Reading a nanobody interface, one design at a time

The target is a DUF4258 domain-containing protein from the Microgenomates group, possibly a single domain of it: MDKNYGGIIWTNHAISRMRDRGIKQSDAWAVWKNPDKSEYSKSKGGWVYERTFGRVTIGVVAKKSENNEWLILSVWSRLR

The starting nanobody is: EVQLVESGGGLVQAGGSLRLSCVASGIILSNRLLAWYRQPPGNERDWVATIVDDYTFYADSVKGRFTVSRDNAKNTLYLQMNSLEPEDTATYYCWDEDDNIWGQGTLVTVSS

Predicted complex (target, then binder):
Amino acid sequence: MDKNYGGIIWTNHAISRMRDRGIKQSDAWAVWKNPDKSEYSKSKGGWVYERTFGRVTIGVVAKKSENNEWLILSVWSRLR
Amino acid sequence: EVQLVESGGGLVQAGGSLRLSCVASGIILSNRLLAWYRQPPGNERDWVATIVDDYTFYADSVKGRFTVSRDNAKNTLYLQMNSLEPEDTATYYCWDEDDNIWGQGTLVTVSS
């Protein structure tokens, strides 16, 4: 997996979660780029984006760095 | 059994400093998304700071005064709180995303 995939930055934590959960980086990027649902989460301290791909919903936590670059802090999936 | 235990809270005068600790057992804190939250008396729990990899993020209200850090050798998350204000009075909690667990909290009281 590429730490700079799609022109944004991916934490090692996010990459590990995608690897461990079998989430394609291209799908997680699509969630950030074109989410079905977006919400600022106080409990996560950042933007939560989700998108459903068939029976699977993939989510990301994203935050803008001080350098104005987007970071994907974490990734998850769940069945609908 | 996975546990997070916060400590280091207490009574401090405005302008003072405290360092909170969150010691983990049953898990290794490295390569995890970890956060500090606080719950002021009679209010909802608010996000304070996050550490993931070497990135740190802070709520606007604490930026420049608080520093989050992690010591992997001690399996401990820290929150260094400087220039404390009465508005920082709260119960402080650490949180681990992977296991979605919270500590029991440590009370910080900042007197004017």
């Amino acid at each position: 997996m590429d730490k700079n995939y799609g022109g944004i930055i991916w934490t090692n934590h996010a990459i590990s979660r995608m690897r461990d959960r079998g989430i394609k980086q291209s799908d997680a990027w699509a969630v950030w780029k074109n989410p079905d649902k977006s919400e600022y989460s106080k409990s996560k301290g950042g933007w939560v984006y989700e998108r459903t791909f068939g029976r699977v919903t993939i989510g990301v936590v994203a935050k803008k760095s001080e350098n104005n670059e987007w970071l994907i802090l974490s990734v998850w999936s769940r069945l609908r | 059994e996975v546990q997070l235990v916060e400590s280091g809270g207490g009574l401090v005068q405005a302008g003072g400093s405290l360092r909170l600790s969150c010691v983990a057992s049953g898990i290794i804190l490295s390569n995890r998304l970890l956060a500090w939250y606080r719950q002021p008396p009679g209010n909802e729990r608010d996000w304070v700071a996050t550490i993931v990899d070497d990135y740190t993020f802070y709520a606007d209200s604490v930026k420049g005064r608080f520093t989050v850090s992690r010591d992997n050798a001690k399996n401990t998350l820290y929150l260094q709180m400087n220039s404390l204000e009465p508005e920082d009075t709260a119960t402080y909690y650490c949180w681990d995303e992977d296991d979605n667990i919270w500590g029991q909290g440590t009370l910080v009281t900042v007197s004017s």

On the target, the site combines helical residues (N12, H13, S16, R17, R21 and K42 to K44), strand residues (G45, L71, L73 and S74) and T11 in a loop. The nanobody meets it with all three CDR loops and framework residues Y37 and W47. Numbering is sequential along each chain and follows no antibody scheme.

Every structure and verdict here comes from computation, not from measured binding. Each design makes substitutions in the incumbent, the best nanobody so far, and is compared with it.

Nanobody Y55, in CDR2, rests on target T11 and L71, while D98, in CDR3, forms a salt bridge with target R17. What happens with Y55G and D98E together?

Result: The modelled interface deteriorates sharply, and no reliable pose emerges. Glycine removes the whole ring, whereas glutamate keeps the charge and adds length. The lost packing is the likelier cause, but the pair cannot be separated.

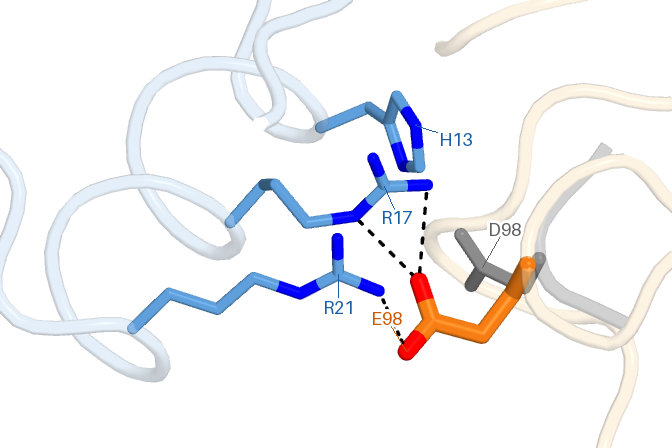
D98E near target H13, R17 and R21, with the old side chain gray, the new one orange and target residues blue. Only one of the repeated predictions is pictured each time, with dashes for its possible hydrogen bonds; the text follows the consensus of the predictions, so the two can differ.

In CDR1, N31 hydrogen-bonds with target H13 and S16. What does N31D do?

Result: It is predicted to be harmless but no help, so the incumbent stays. Aspartate keeps the bond from its own backbone to H13 and loses the others, which suggests that they contribute little.

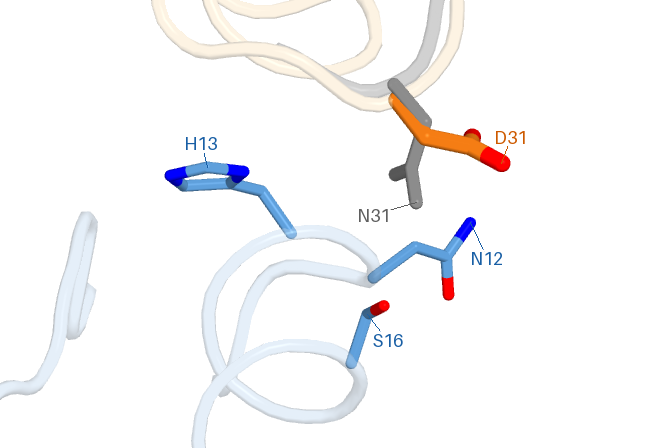
N31D beside target N12, H13 and S16.

L33, also in CDR1, lies against target H13 and L73. How does the smaller, polar side chain of L33T fare?

Result: This substitution is expected to hurt. Threonine hydrogen-bonds to H13 but leaves L73, and nanobody N31 loses its hydrogen bonds. New contacts from nanobody E97 to target K44 and from D98 to H13 apparently do not compensate for the altered fit.

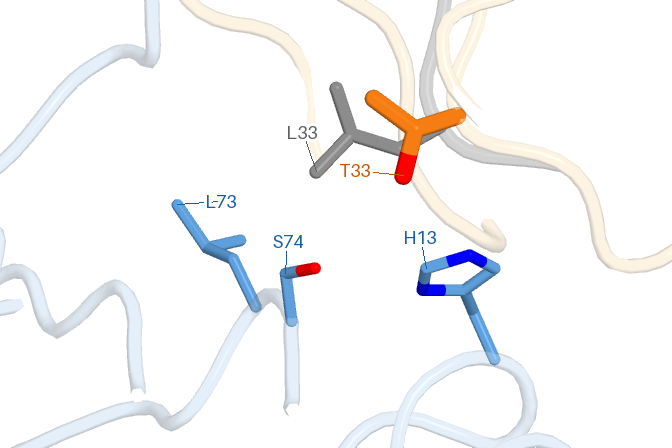
L33T with target H13, L73 and S74.

Suppose L33S is paired with V52I, in CDR2, where valine touches target T11, H13 and L73. What follows?

Result: The modelled interface improves, and this design becomes the incumbent. S33 touches H13, and I52 touches H13 and L73. Elsewhere, nanobody T50 gains a hydrogen bond to the target S43 backbone, Y55 reaches L73 and F57 reaches G45. A smaller residue at 33 and a larger one at 52 may let CDR2 settle better, though neither earns the credit alone. N31 again loses its bonds, so that loss is a poor explanation for the L33T result.

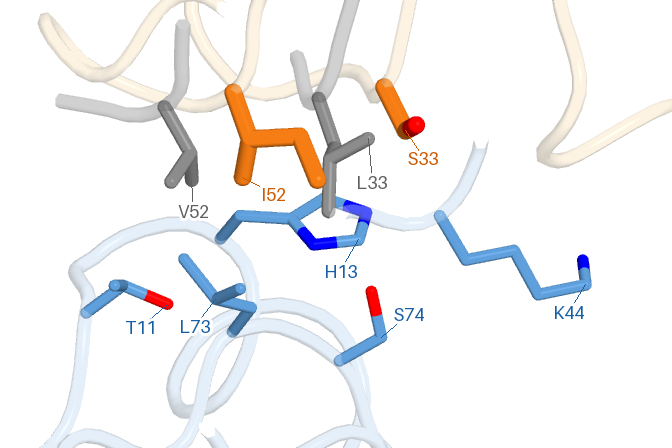
V52I and L33S among target T11, H13, K44, L73 and S74.

In this incumbent, E97 of CDR3 makes a salt bridge with target K44. What is the effect of E97Y?

Result: The predicted effect is strongly negative. Tyrosine lies against K44 but cannot balance its charge, and nanobody D98 stops packing against H13. The lost charge pair probably matters more than the added ring.

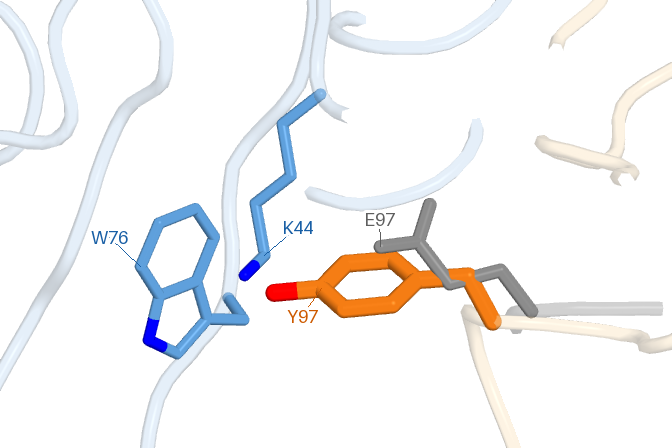
E97Y next to target K44 and W76.

Y55 now covers target T11, L71 and L73. How does Y55R compare?

Result: The design is predicted to bind much more weakly. Arginine retains only L71, and nanobody I52, D53 and F57 each lose some packing. A flexible, charged chain seems a poor replacement for a ring on this largely nonpolar patch.

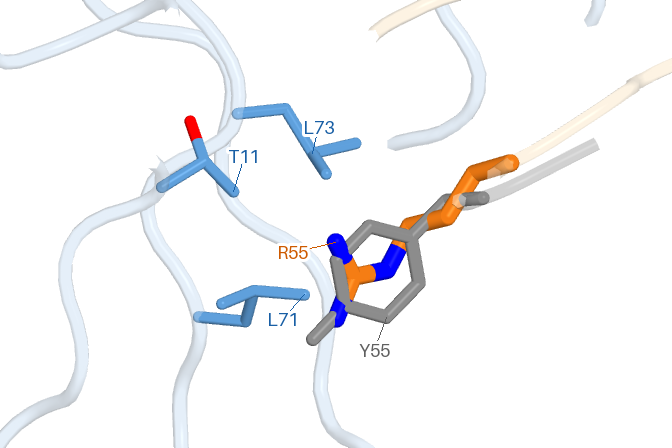
Y55R over target T11, L71 and L73.

T50, in CDR2, hydrogen-bonds to the backbone of target S43. What comes of T50I?

Result: A large deterioration appears in the modelled interface. Isoleucine only grazes target S43, K44 and G45. It has no hydroxyl, so it probably leaves the backbone without a partner while offering little packing in return.

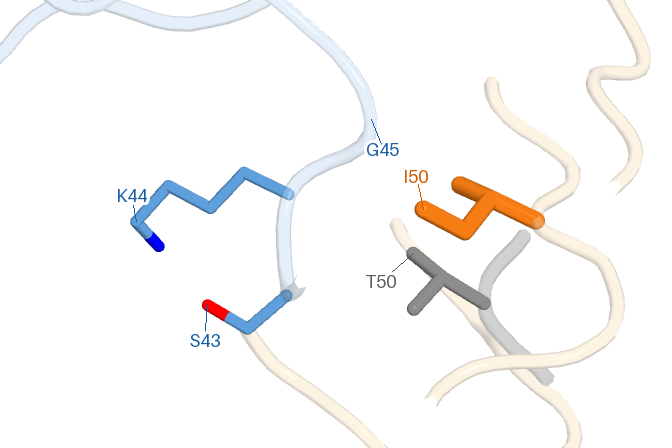
T50I facing target S43, K44 and G45.

What about T50S, at that same hydrogen bond, combined with Y58N, where a CDR2 tyrosine just brushes target K42?

Result: The pair is predicted to be harmful. Serine preserves the bond to S43, and N58 makes no lasting contact with the target. The contacts do not explain the drop, which could reflect the missing methyl, the missing ring or both.

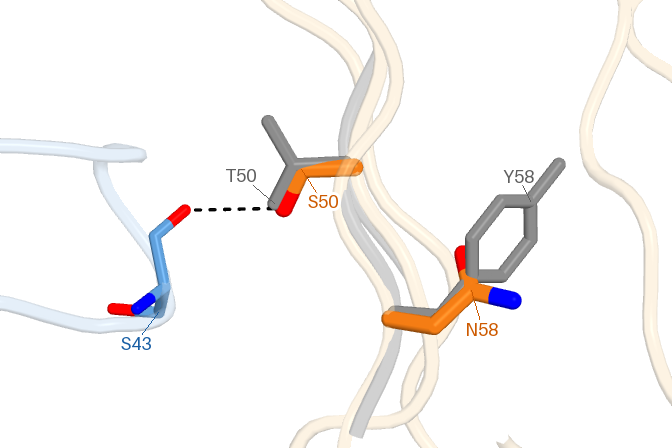
T50S and Y58N, shown with target S43.

F57, in CDR2, sits against target G45, K63 and L73. What does the larger ring of F57W bring?

Result: The design is predicted to bind more tightly and takes over as incumbent, carrying L33S and V52I with it. Tryptophan gives up K63, packs along target S43, K44, G45 and L73, and hydrogen-bonds to the backbone at K42 and S43. Its broader face and its ring NH, a donor that phenylalanine lacks, plausibly account for the gain.

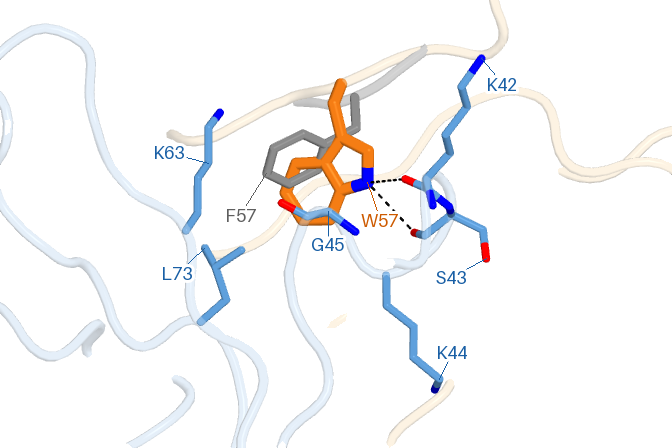
F57W with target K42, S43, K44, G45, K63 and L73.

R32, in CDR1, hardly meets target H13, while D98 hydrogen-bonds to H13 and pairs with R17. Where do R32Y and D98K lead?

Result: Together they are expected to hurt badly. Y32 remains peripheral, and K98 lies against R17 while forming a salt bridge with target D20. A positive charge beside R17 is a plausible cause, although R32Y may share the blame.

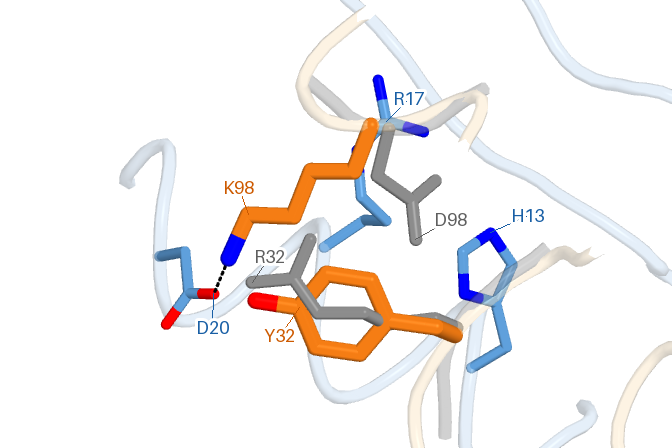
D98K and R32Y near target H13, R17 and D20.

S33 touches target H13, and T50 bonds to the target S43 backbone. What if they change together, as S33G and T50M?

Result: The predicted effect is heavily negative, with no dependable pose to inspect. Methionine, like isoleucine, lacks the hydroxyl at 50, and glycine may loosen CDR1. Either could be responsible.

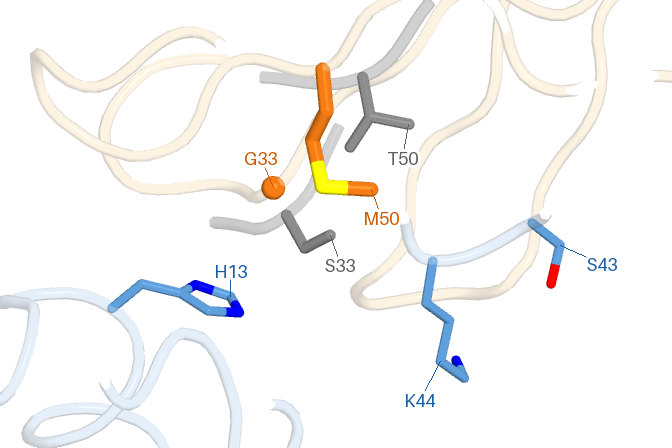
T50M and S33G with target H13, S43 and K44.

How does the nanobody respond to T50V with Y55R, changing both the partner of target S43 and the ring over T11, L71 and L73?

Result: Much weaker binding is predicted, and the pose is uncertain. Valine resembles threonine in shape but cannot make its side-chain hydrogen bond. Since Y55R was already damaging alone, this says little about valine itself.

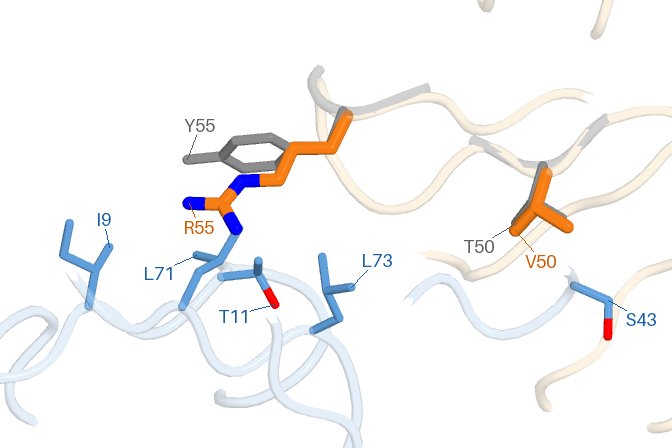
Y55R and T50V laid onto the earlier design's pose, with target I9, T11, S43, L71 and L73.

I52 contacts target T11, H13 and L73, and W57 engages the target from K42 to G45 and at L73. What happens when I52V and W57F restore the starting residues?

Result: The modelled interface deteriorates greatly. V52 keeps only H13, and F57 returns to G45, K63 and L73 without the backbone hydrogen bonds. Only L33S now distinguishes this design from the start, so serine alone does not reproduce the incumbent's advantage.

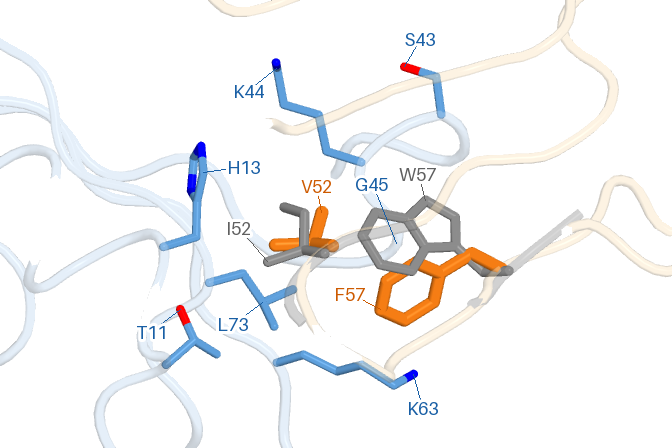
W57F and I52V among target T11, H13, S43, K44, G45, K63 and L73.

T50D puts a carboxylate where threonine bonds to the target S43 backbone. How does that play out?

Result: It is predicted to be very harmful. D50 forms a salt bridge with target K63, and the pose shifts. Nanobody W47 leaves K42 and S43, while Y55 leaves L73 and touches S65. Aspartate cannot donate a hydrogen bond as threonine does, and its new partner may draw the nanobody out of register.

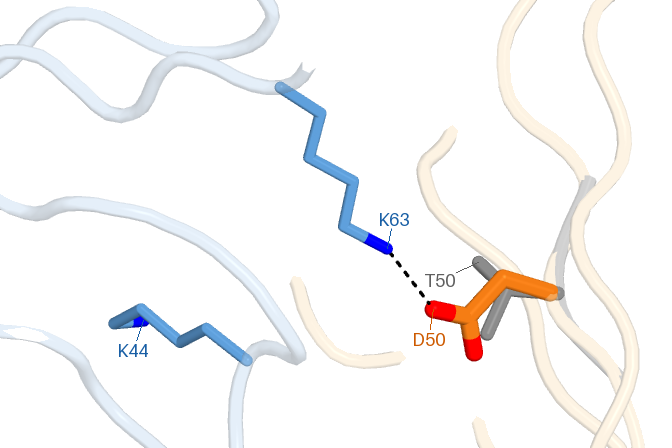
T50D with target K44 and K63, the old binder laid onto the new pose.

D53, in CDR2, touches target T11 and N12 and hydrogen-bonds to the backbone of N12 and H13. What do we get from D53S plus E97Y, at the salt bridge to target K44?

Result: The design is predicted to bind far more weakly, and no trustworthy pose is found. Aspartate suits the exposed backbone NH groups at the start of a helix, and serine may do so less well. E97Y was very costly alone, however, so the role of D53S stays open.

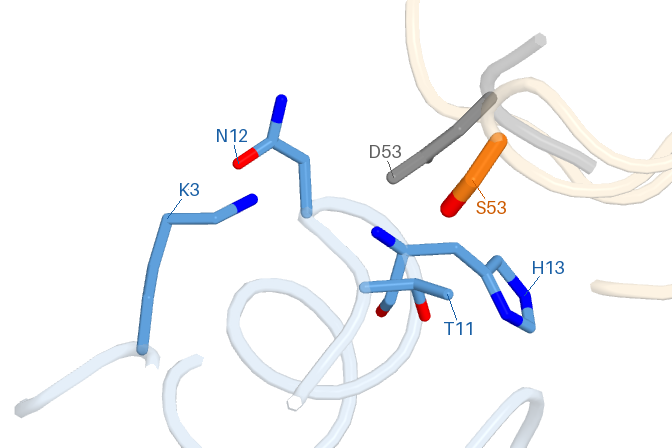
D53S laid onto the earlier design's pose, with target K3, T11, N12 and H13.

D98 engages target H13 and R17. What does D98R do by itself?

Result: The predicted effect is negative. Arginine loses both partners and bridges to target D20. As with lysine, that new pairing apparently fails to offset a long, positive side chain near R17.

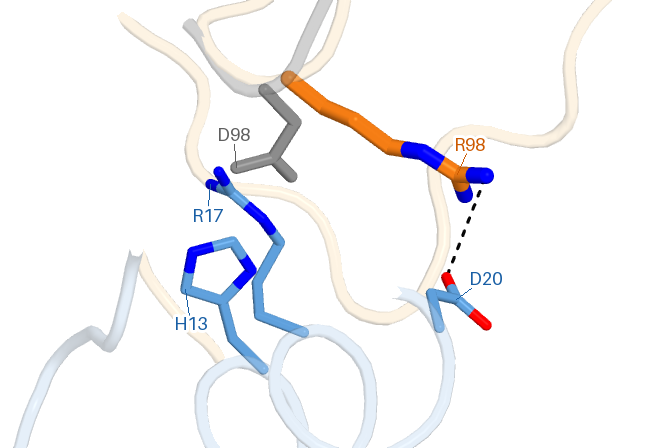
D98R beside target H13, R17 and D20.

S33 makes its contact with target H13. How does S33R change matters?

Result: Arginine is expected to hurt. It still touches H13 and adds a hydrogen bond to target S74, but its charge lands close to target K44. Repulsion probably outweighs the extra bond.

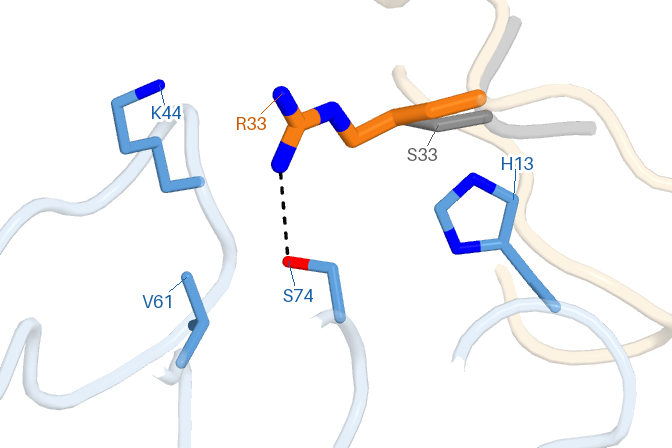
S33R with target H13, K44, V61 and S74.

Y55P exchanges the aromatic ring on target T11, L71 and L73 for proline's compact one. What is the consequence?

Result: The modelled interface deteriorates. Proline holds L73 but misses T11 and L71. As with arginine, reduced coverage of the patch is the likely cost.

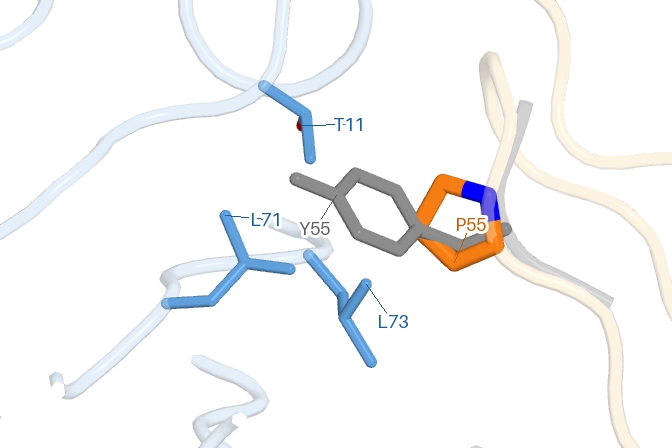
Y55P over target T11, L71 and L73.

D98N keeps the size of the residue that engages target H13 and R17 but removes its charge. What should we expect?

Result: The prediction is essentially unchanged, and the incumbent stands. Asparagine only skims target H13, R17 and R21, while nanobody N31 regains a backbone hydrogen bond to H13. The R17 salt bridge thus looks dispensable, suggesting that D98R suffers from what it adds more than from what it removes.

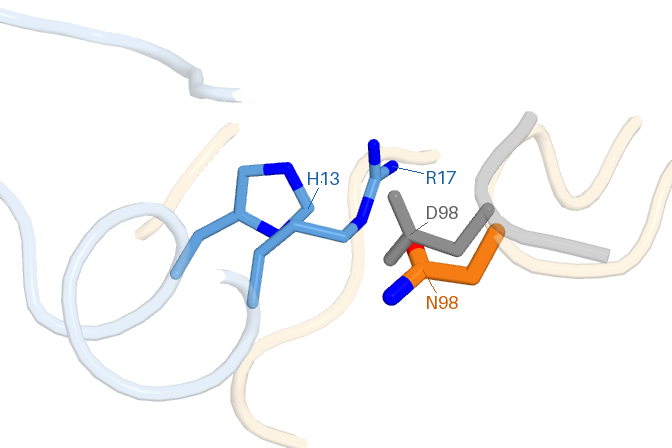
D98N near target H13 and R17.

The best design overall carries L33S, V52I and F57W. Its modelled interface is confident and far better than that of the start, and its sequence is: EVQLVESGGGLVQAGGSLRLSCVASGIILSNRSLAWYRQPPGNERDWVATIIDDYTWYADSVKGRFTVSRDNAKNTLYLQMNSLEPEDTATYYCWDEDDNIWGQGTLVTVSS

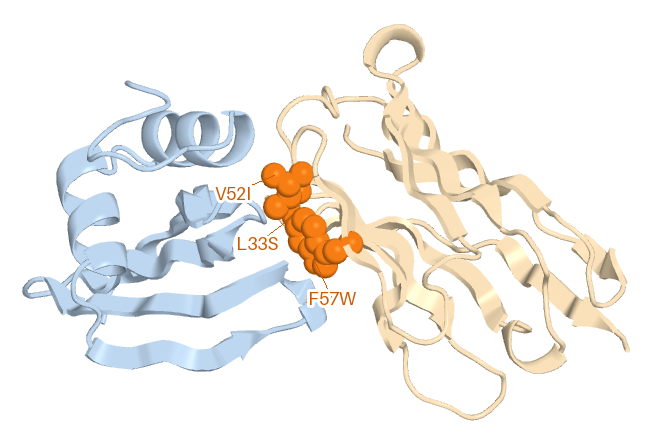
The whole final complex, with the target pale blue, the binder pale orange and side chains that differ from the start as orange spheres.

What does this target want from a binder? The predictions favor an interface centred on CDR2: tryptophan at 57 along target K42 to G45, threonine at 50 bonding to the S43 backbone, and tyrosine at 55 covering T11, L71 and L73. They also favor isoleucine at 52 paired with serine at 33, both against target H13, and glutamate at 97 opposite K44. Nanobody D53 holds the backbone of N12 and H13, while framework W47 and D60 meet K42, though none of these is tested alone.

Position 31 accepts aspartate in the starting design, and 98 accepts either aspartate or asparagine. The predictions argue against positive side chains at 33 and 98, near target K44 and R17, against a nonpolar or acidic residue at 50, and against giving up the aromatic ring at 55. A new salt bridge is not enough in itself, since those made to target D20 and K63 all come with weaker predicted binding.